Mutating a minibinder against L1c

The starting design is a helical minibinder of 69 residues that rests its first two helices against L1c, a protein from Saccharomycetales. The effects described here are estimated from the interfaces of computer-predicted structures; neither structures nor outcomes are measured.

Target sequence: MKKQKIVRSLTVDVTSPTENGVFDPASYSKYLIDHIKVDGAVGNLGKAIEVTEDGSIVTVVATAKFSGKYLKYLTKKYLKKNQLRDWIRFISIRQNQYKLVFYQVTPEEADEDEDEE

Starting binder sequence: GEKKKKKNKKLLEIMIKIFEIFMKNFKNPEEFKKFKKYILKKMKKKGASRKIRKKFKKKAKKMYKKFAQ

Computed backbone of the complex, before any changes:
């Protein structure tokens, strides 16, 4: 009997940063494809992990072990690589459904972080 | 070297876009000044050179002038 389980289908809605011109869903999808480890090796997705994007929704379909925590980790690394980590947060809307949104930065919070040198 | 200069230029481009995105939510000039300082602090923490931070300051000033008109 084939072990045919779609263990998880995880989505990341990247609409907000994409529409604002700072995020490319295709680049993010490629980053996930290149950095997801299967059996301790990157670039070894086979049919165990499939990454697709449909407009501004990026989906990871996994029959191998793949957690939302691992997706969050990879996403934060991608955001850091692209200088967006301070401005965009990865939030969970519900189980296996995530969204990239901008932080709410207030003028007072911005001023509070000022260092005098 | 050259790889750090490319990273600084990319950082500048992104910070300009971030400033543009957030300035649409600001209601007065003081909010622009405070956010400009905030971005400069973040750029400094990320290793942005003084030259790149100065370029951001110039661009932000121009963007604010166009926005305020």
């Amino acid at each position: 009997m084939k072990k045919q389980k779609i263990v998880r289908s995880l989505t990341v809605d990247v609409t907000s940063p994409t529409e604002n011109g700072v995020f490319d869903p295709a680049s993010y999808s490629k980053y996930l494809i290149d950095h997801i480890k299967v059996d301790g090796a990157v670039g070894n997705l086979g049919k165990a992990i499939e990454v697709t994007e449909d407009g501004s929704i990026v989906t990871v379909v996994a029959t191998a072990k793949f957690s939302g925590k691992y997706l969050k980790y990879l996403t934060k690394k991608y955001l850091k690589k692209n200088q967006l980590r301070d401005w965009i947060r990865f939030i969970s809307i519900r189980q296996n459904q995530y969204k990239l949104v901008f932080y709410q930065v207030t003028p007072e919070e911005a001023d509070e972080d000022e260092d005098e040198e | 070297g050259e790889k750090k200069k490319k990273k600084n230029k990319k950082l500048l481009e992104i910070m300009i876009k971030i400033f543009e995105i957030f300035m649409k939510n600001f209601k007065n000039p003081e909010e622009f000044k405070k956010f400009k300082k905030y971005i400069l602090k973040k750029m400094k923490k990320k290793g942005a050179s003084r030259k790149i931070r100065k370029k951001f300051k110039k661009k932000a000033k121009k963007m604010y002038k166009k926005f305020a008109q």

Binder residues M15, I18, F35, Y38, I39 and K42 gather around W87, in a loop of the target. Along helix 1, L11 and I14 lie against target Q83, K17 hydrogen-bonds to the backbone of target G21, and I21 and F22 meet target F102. On helix 2, K37, K41 and K46 form salt bridges with target E114, D115 and D86, respectively. Each new design is compared with the reference, the best design so far.

The first design carries Y38F/I39R, and the model suggests that affinity is far lower than before. Both original residues touch target W87, but the mutant has no reliable pose to inspect. Placing a charged arginine against an aromatic ring may be costly, though the lost tyrosine hydroxyl could also matter.

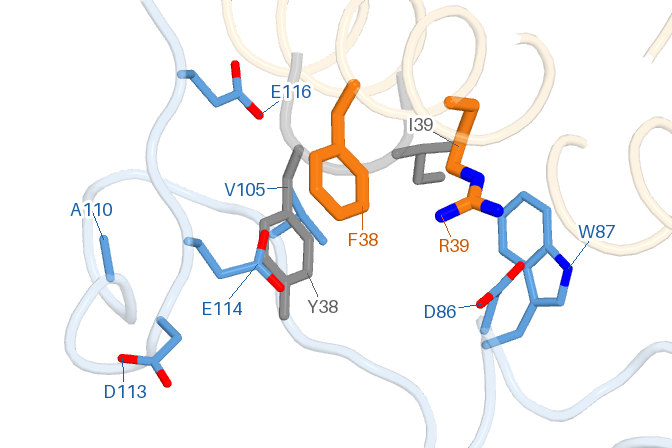
Y38F/I39R near target D86, W87, V105 and A110, with old side chains gray, new ones orange and target residues blue. In every panel, a dashed line is a polar contact in that particular model; the text follows the consensus of the predictions, so the two can differ.

If the binder takes on I39V alone, its engagement with the target will likely be preserved. Valine is one carbon shorter than isoleucine but still nonpolar, and it still reaches target W87. The starting design remains the reference.

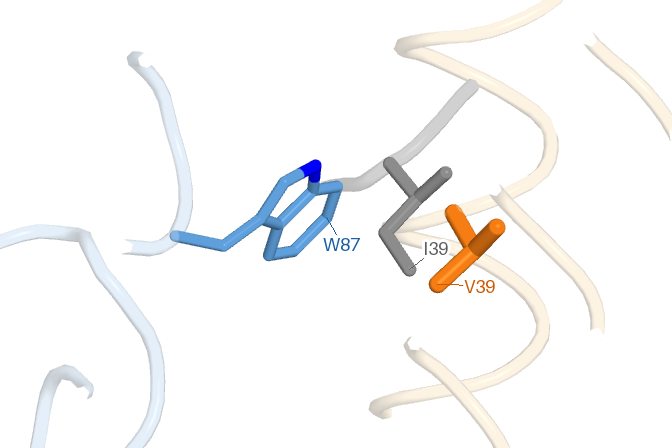
I39V beside target W87.

The third design, K5E/I39V/K46Y, is predicted to enhance affinity. Binder position 46 exchanges a salt bridge with target D86 for a ring that lies against Q83 and hydrogen bonds to both D86 and W87. Meanwhile, binder I14 slips off Q83. Since position 5 makes no lasting contact and I39V was neutral alone, the tyrosine is the likeliest cause, although it is not tested separately. This design becomes the reference.

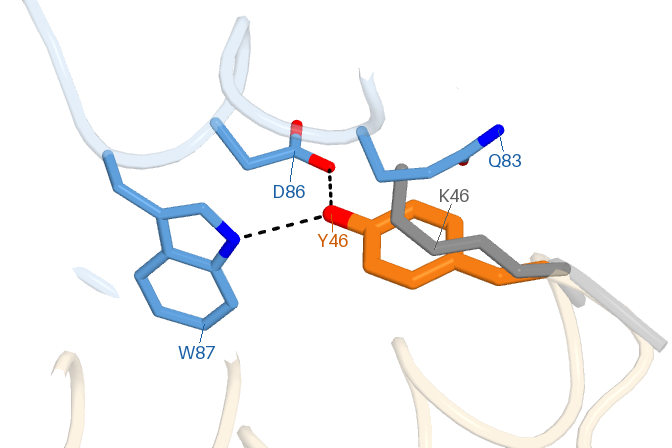
K46Y with target Q83, D86 and W87, the old binder superimposed on the new pose.

Where I14L/I21V is made, predicted affinity climbs. Binder I14 only grazes target V22 and L84, whereas leucine settles against both and against Q83, even as binder L11 loosens its contact there. Leucine branches farther from the backbone, which may suit this nonpolar patch. The smaller V21 keeps its contacts with target N20 and F102. Neither mutation can take sole credit, and both enter the reference.

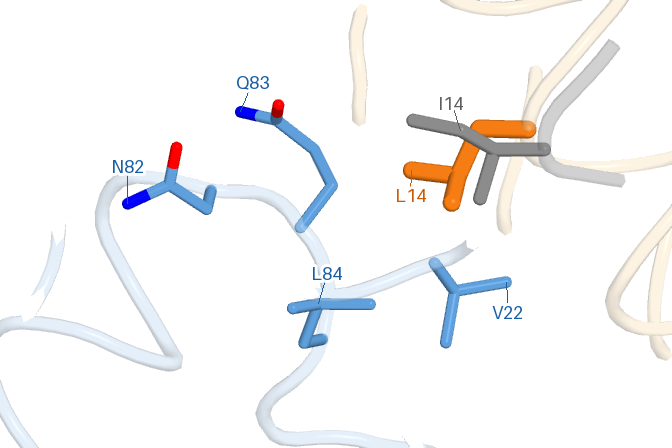
I14L among target V22, N82, Q83 and L84.

F22V/K24M/V39F is expected to weaken binding greatly. Binder F22 spans target W87, F102 and Y103, but valine reaches only F102. The bulkier F39 still touches W87, and M24 gives up a faint contact with target N20. The binder shifts, its F35 leaving W87 for Y103 and V105 and its Y46 losing the hydrogen bond to W87. Shrinking one side chain and enlarging another probably upsets the fit around the tryptophan.

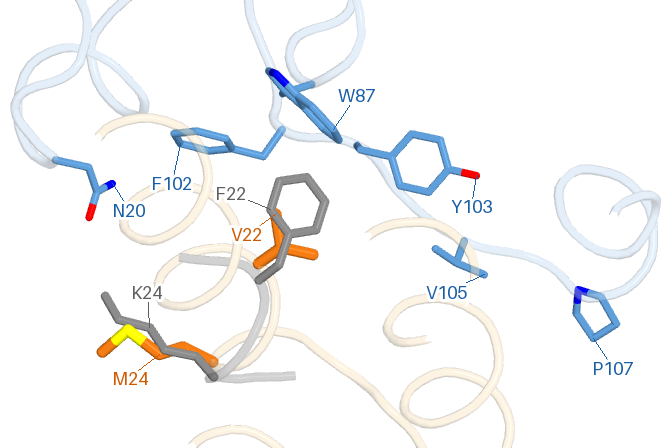
F22V/K24M with target N20, W87, F102, Y103, V105 and P107.

The binder bearing L11A performs far below the reference in the prediction. Leucine here only brushes target Q83, and alanine actually makes firmer contact with it, so the local contacts do not explain the loss. However, the whole pose moves, separating binder F22 from target W87, Y38 from P107, and Y46 from Q83. L11 may help hold the helices in position.

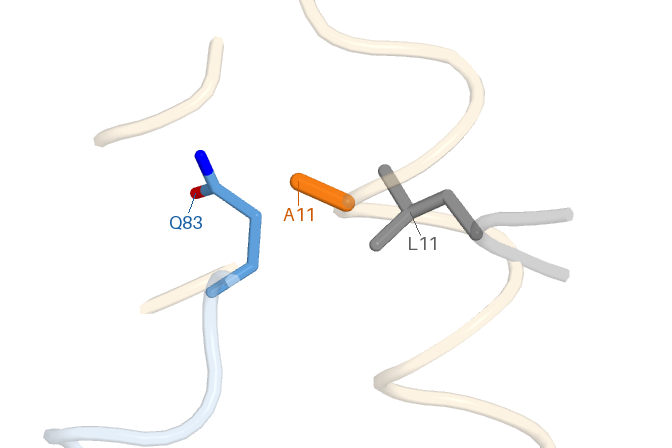
L11A beside target Q83.

For K17M/V21F/K45H, the model suggests lower affinity than before. Methionine keeps the contacts with target G21 and V22 but cannot donate the lysine's hydrogen bond to the G21 backbone. Binder F21 meets the same target residues as valine, and H45 loses a marginal contact with D86. The pose shifts, again taking binder F22 off W87. The missing hydrogen bond and the added bulk are both plausible causes.

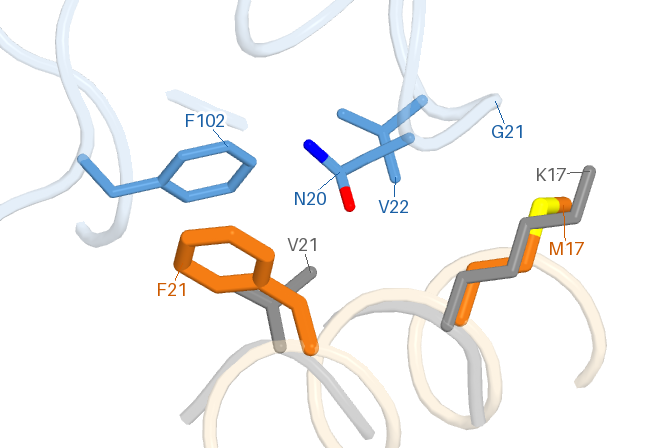
K17M/V21F with target N20, G21, V22 and F102.

With I16L, engagement with the target will likely be enhanced. Neither residue has a lasting target contact, but nearby binder I18 now reaches target V22. Leucine generally favors helices more than isoleucine does, so the effect may come indirectly, through the shape or stability of helix 1. The mutation is carried into the reference.

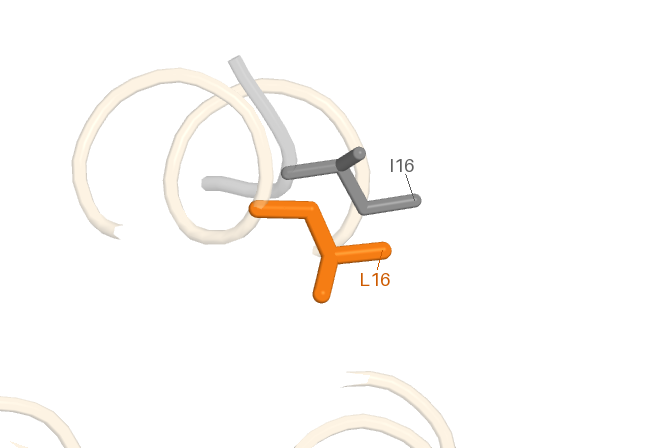
I16L, with no target residue close enough to be drawn.

The ninth design, L11A/I18L/E31I, is predicted to reduce affinity sharply. It yields no dependable pose. L11A was already very damaging alone and could suffice to explain this. The design therefore says little about replacing binder I18, which touches target V22 and W87, or E31, which has no regular partner on the target.

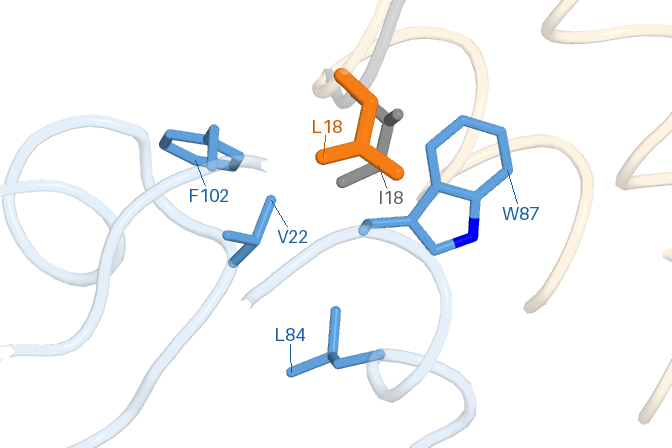
I18L near target V22, L84, W87 and F102.

Where F35M is made, computed affinity slips. The phenylalanine on helix 2 rests against target W87, whereas methionine contacts V105 instead. A flexible chain seems a poor substitute for a flat ring next to the tryptophan, and a new salt bridge from binder K45 to target D86 does not make up the difference.

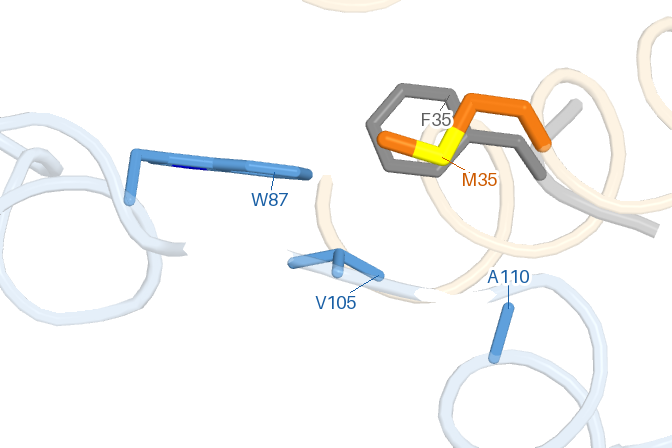
F35M with target W87, V105 and A110.

F26V/K41R is expected to weaken binding. Binder R41 turns a glancing contact with target E112 into a salt bridge, but binder I18 loses target V22. Position 26, in a binder loop, has no sustained target contact with either residue, so any harm from the smaller valine would presumably act through the binder's own structure.

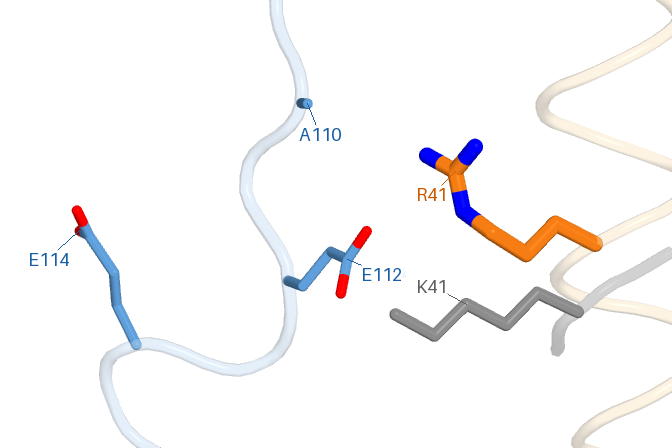
K41R near target A110, E112 and E114.

The binder bearing N25A/F35M underperforms the reference in the model. Position 25 makes no stable target contact before or after. Methionine only skims target W87 and P107, and binder I18 comes away from target V22. The K45 salt bridge to target D86 reappears, but the result resembles that of F35M alone.

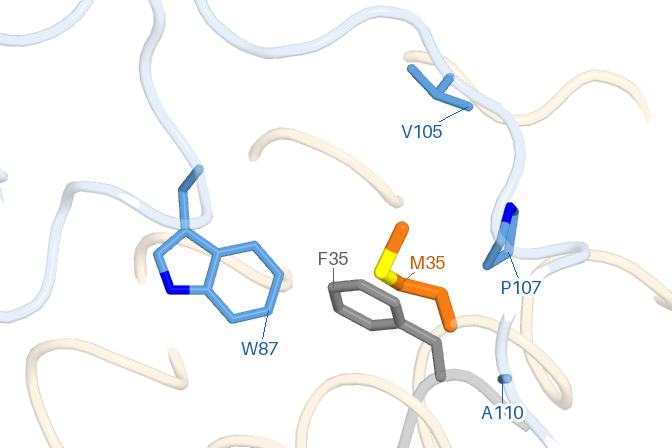
F35M with target W87, V105, P107 and A110.

The model suggests that E31D/K41R/A60S leaves affinity about where it was. Binder D31 just brushes target P107, R41 finds no steady partner, and position 60, on helix 3, is out of contact. Binder K45 approaches the similarly charged target K80 with no evident net cost. These conservative changes lie outside the main contacts, and none is retained.

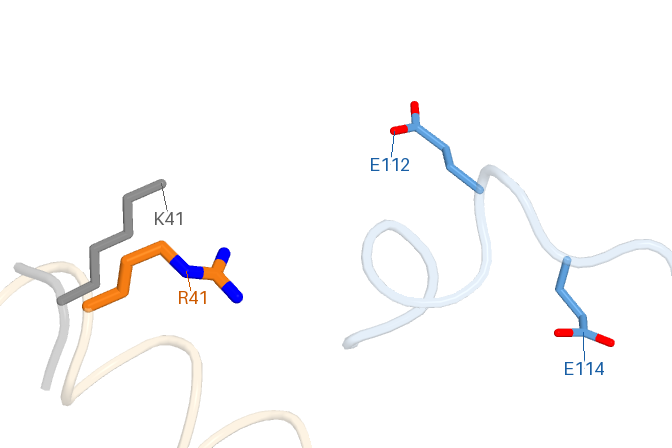
K41R near target E112 and E114.

If the binder takes on F22L/K41R, its engagement will likely be impaired. Leucine keeps target W87 and F102 but loses Y103, and binder I18 loses target V22. A salt bridge from R41 to target E112, and added contacts from binder L11 and Y38, fail to compensate. As with valine, a smaller residue at position 22 appears to cover too little of the aromatic surface.

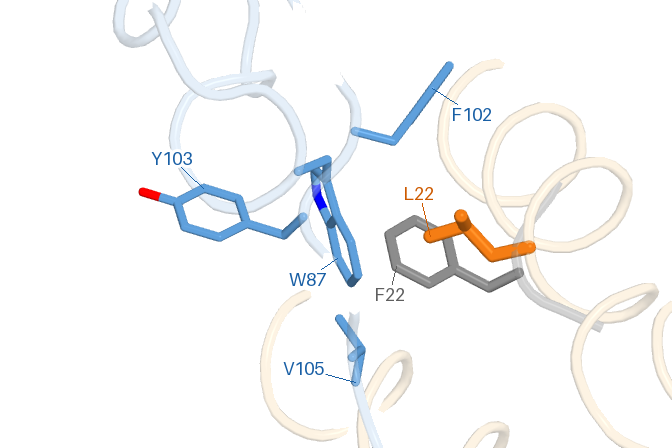
F22L with target W87, F102, Y103 and V105.

K41R on its own is predicted to be neutral, and the reference stands. Arginine now pairs with target E109 where lysine grazed E112. Its changing partners suggest that this acidic tail is mobile, and exposed salt bridges often contribute little. The result also points to F26V and F22L as the likely liabilities in the earlier pairs.

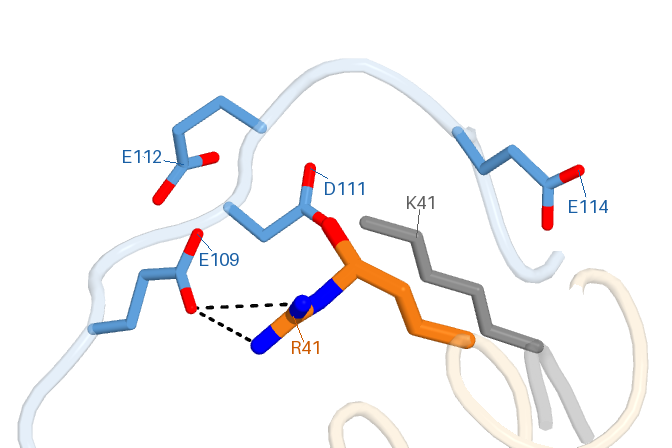
K41R near target E109, D111, E112 and E114.

Where V21L/E31D is made, modelled affinity falls. Leucine touches target N20 and F102 just as valine does, and D31 makes no persistent contact. Binder L11 gains target Q83 and K45 pairs with D86, but I18 loses target V22. Since E31D appeared in a neutral design, extra bulk at position 21 is the more likely cause, consistent with the design containing V21F.

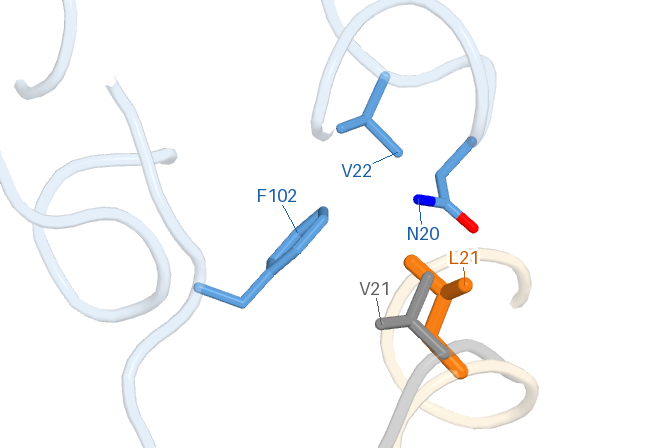
V21L with target N20, V22 and F102.

K7R is expected to leave binding essentially unchanged. The pose moves, but neither side chain holds on to the target, and the positive charge on helix 1 is conserved. The mutation is not carried forward.

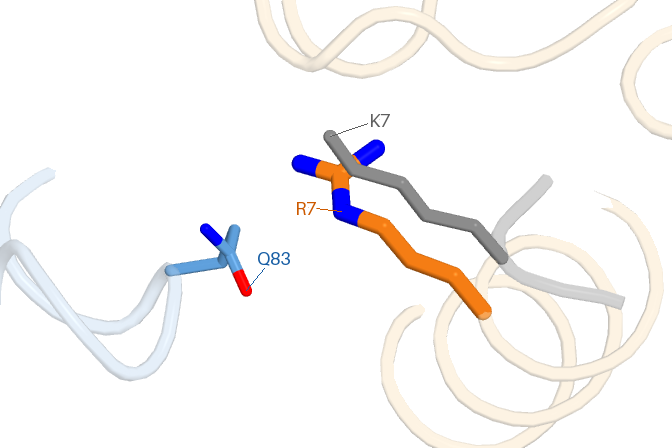
K7R near target Q83.

The binder bearing F35M/K41R/A68K is computed to underperform the reference. Methionine leaves target W87 for P107, binder I18 loses target V22, and position 68 stays out of contact. Binder R41 forms salt bridges with target D111 and E114, and K45 with D86. Once more, added charge pairs do not appear to replace the ring at position 35.

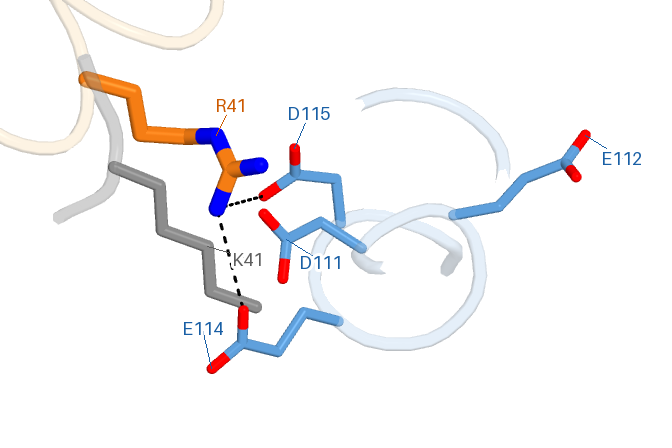
K41R near target D111, E112, E114 and D115.

With E31L, the model suggests lower affinity than before. Neither residue makes a lasting contact with the target, so the contacts offer no explanation. Replacing a charged residue with a nonpolar one may simply be unfavorable at this point on helix 2.

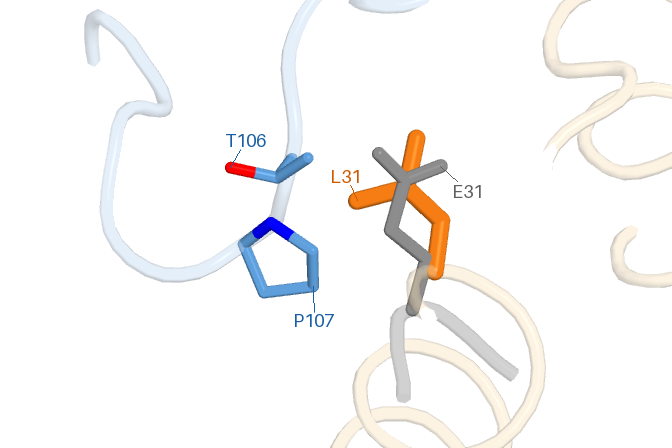
E31L near target T106 and P107.

The best design overall is the eighth, which carries K5E/I14L/I16L/I21V/I39V/K46Y. Its interface is predicted with confidence, and its computed binding is far better than that of the starting design.

Final binder sequence: GEKKEKKNKKLLELMLKIFEVFMKNFKNPEEFKKFKKYVLKKMKKYGASRKIRKKFKKKAKKMYKKFAQ

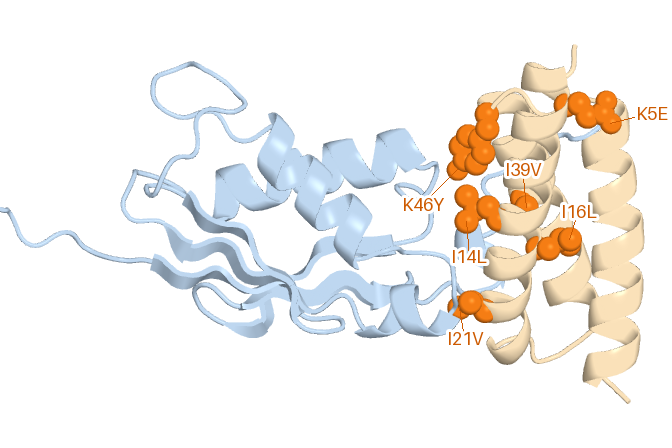
The final complex, with the target pale blue, the binder pale orange and side chains that differ from the start as orange spheres.

The predictions favor a binder that surrounds target W87 with nonpolar side chains, here M15, I18, F22, F35, Y38 and V39. Phenylalanine is preferred at position 35, and at position 22, where it also covers target F102 and Y103. Position 39 accepts valine or isoleucine. Beside this core, the favored design has leucine at 14 against target V22 and L84, a small valine at 21 against N20 and F102, and lysine at 17 to hydrogen-bond to the G21 backbone. Along the D86 loop of the target, it uses K42 for a salt bridge and Y46 for both ring contact and hydrogen bonding.

The predictions also favor leucine at 11 and 16 and an acidic residue at 31, despite their scant direct contact. They argue against trimming F22, F35 or L11 and, less certainly because the mutations came in groups, against trimming F26, enlarging position 21, or putting charge or bulk at 39. Extra salt bridges to the target's acidic tail bring no predicted gain, and do not offset a poorer fit around W87.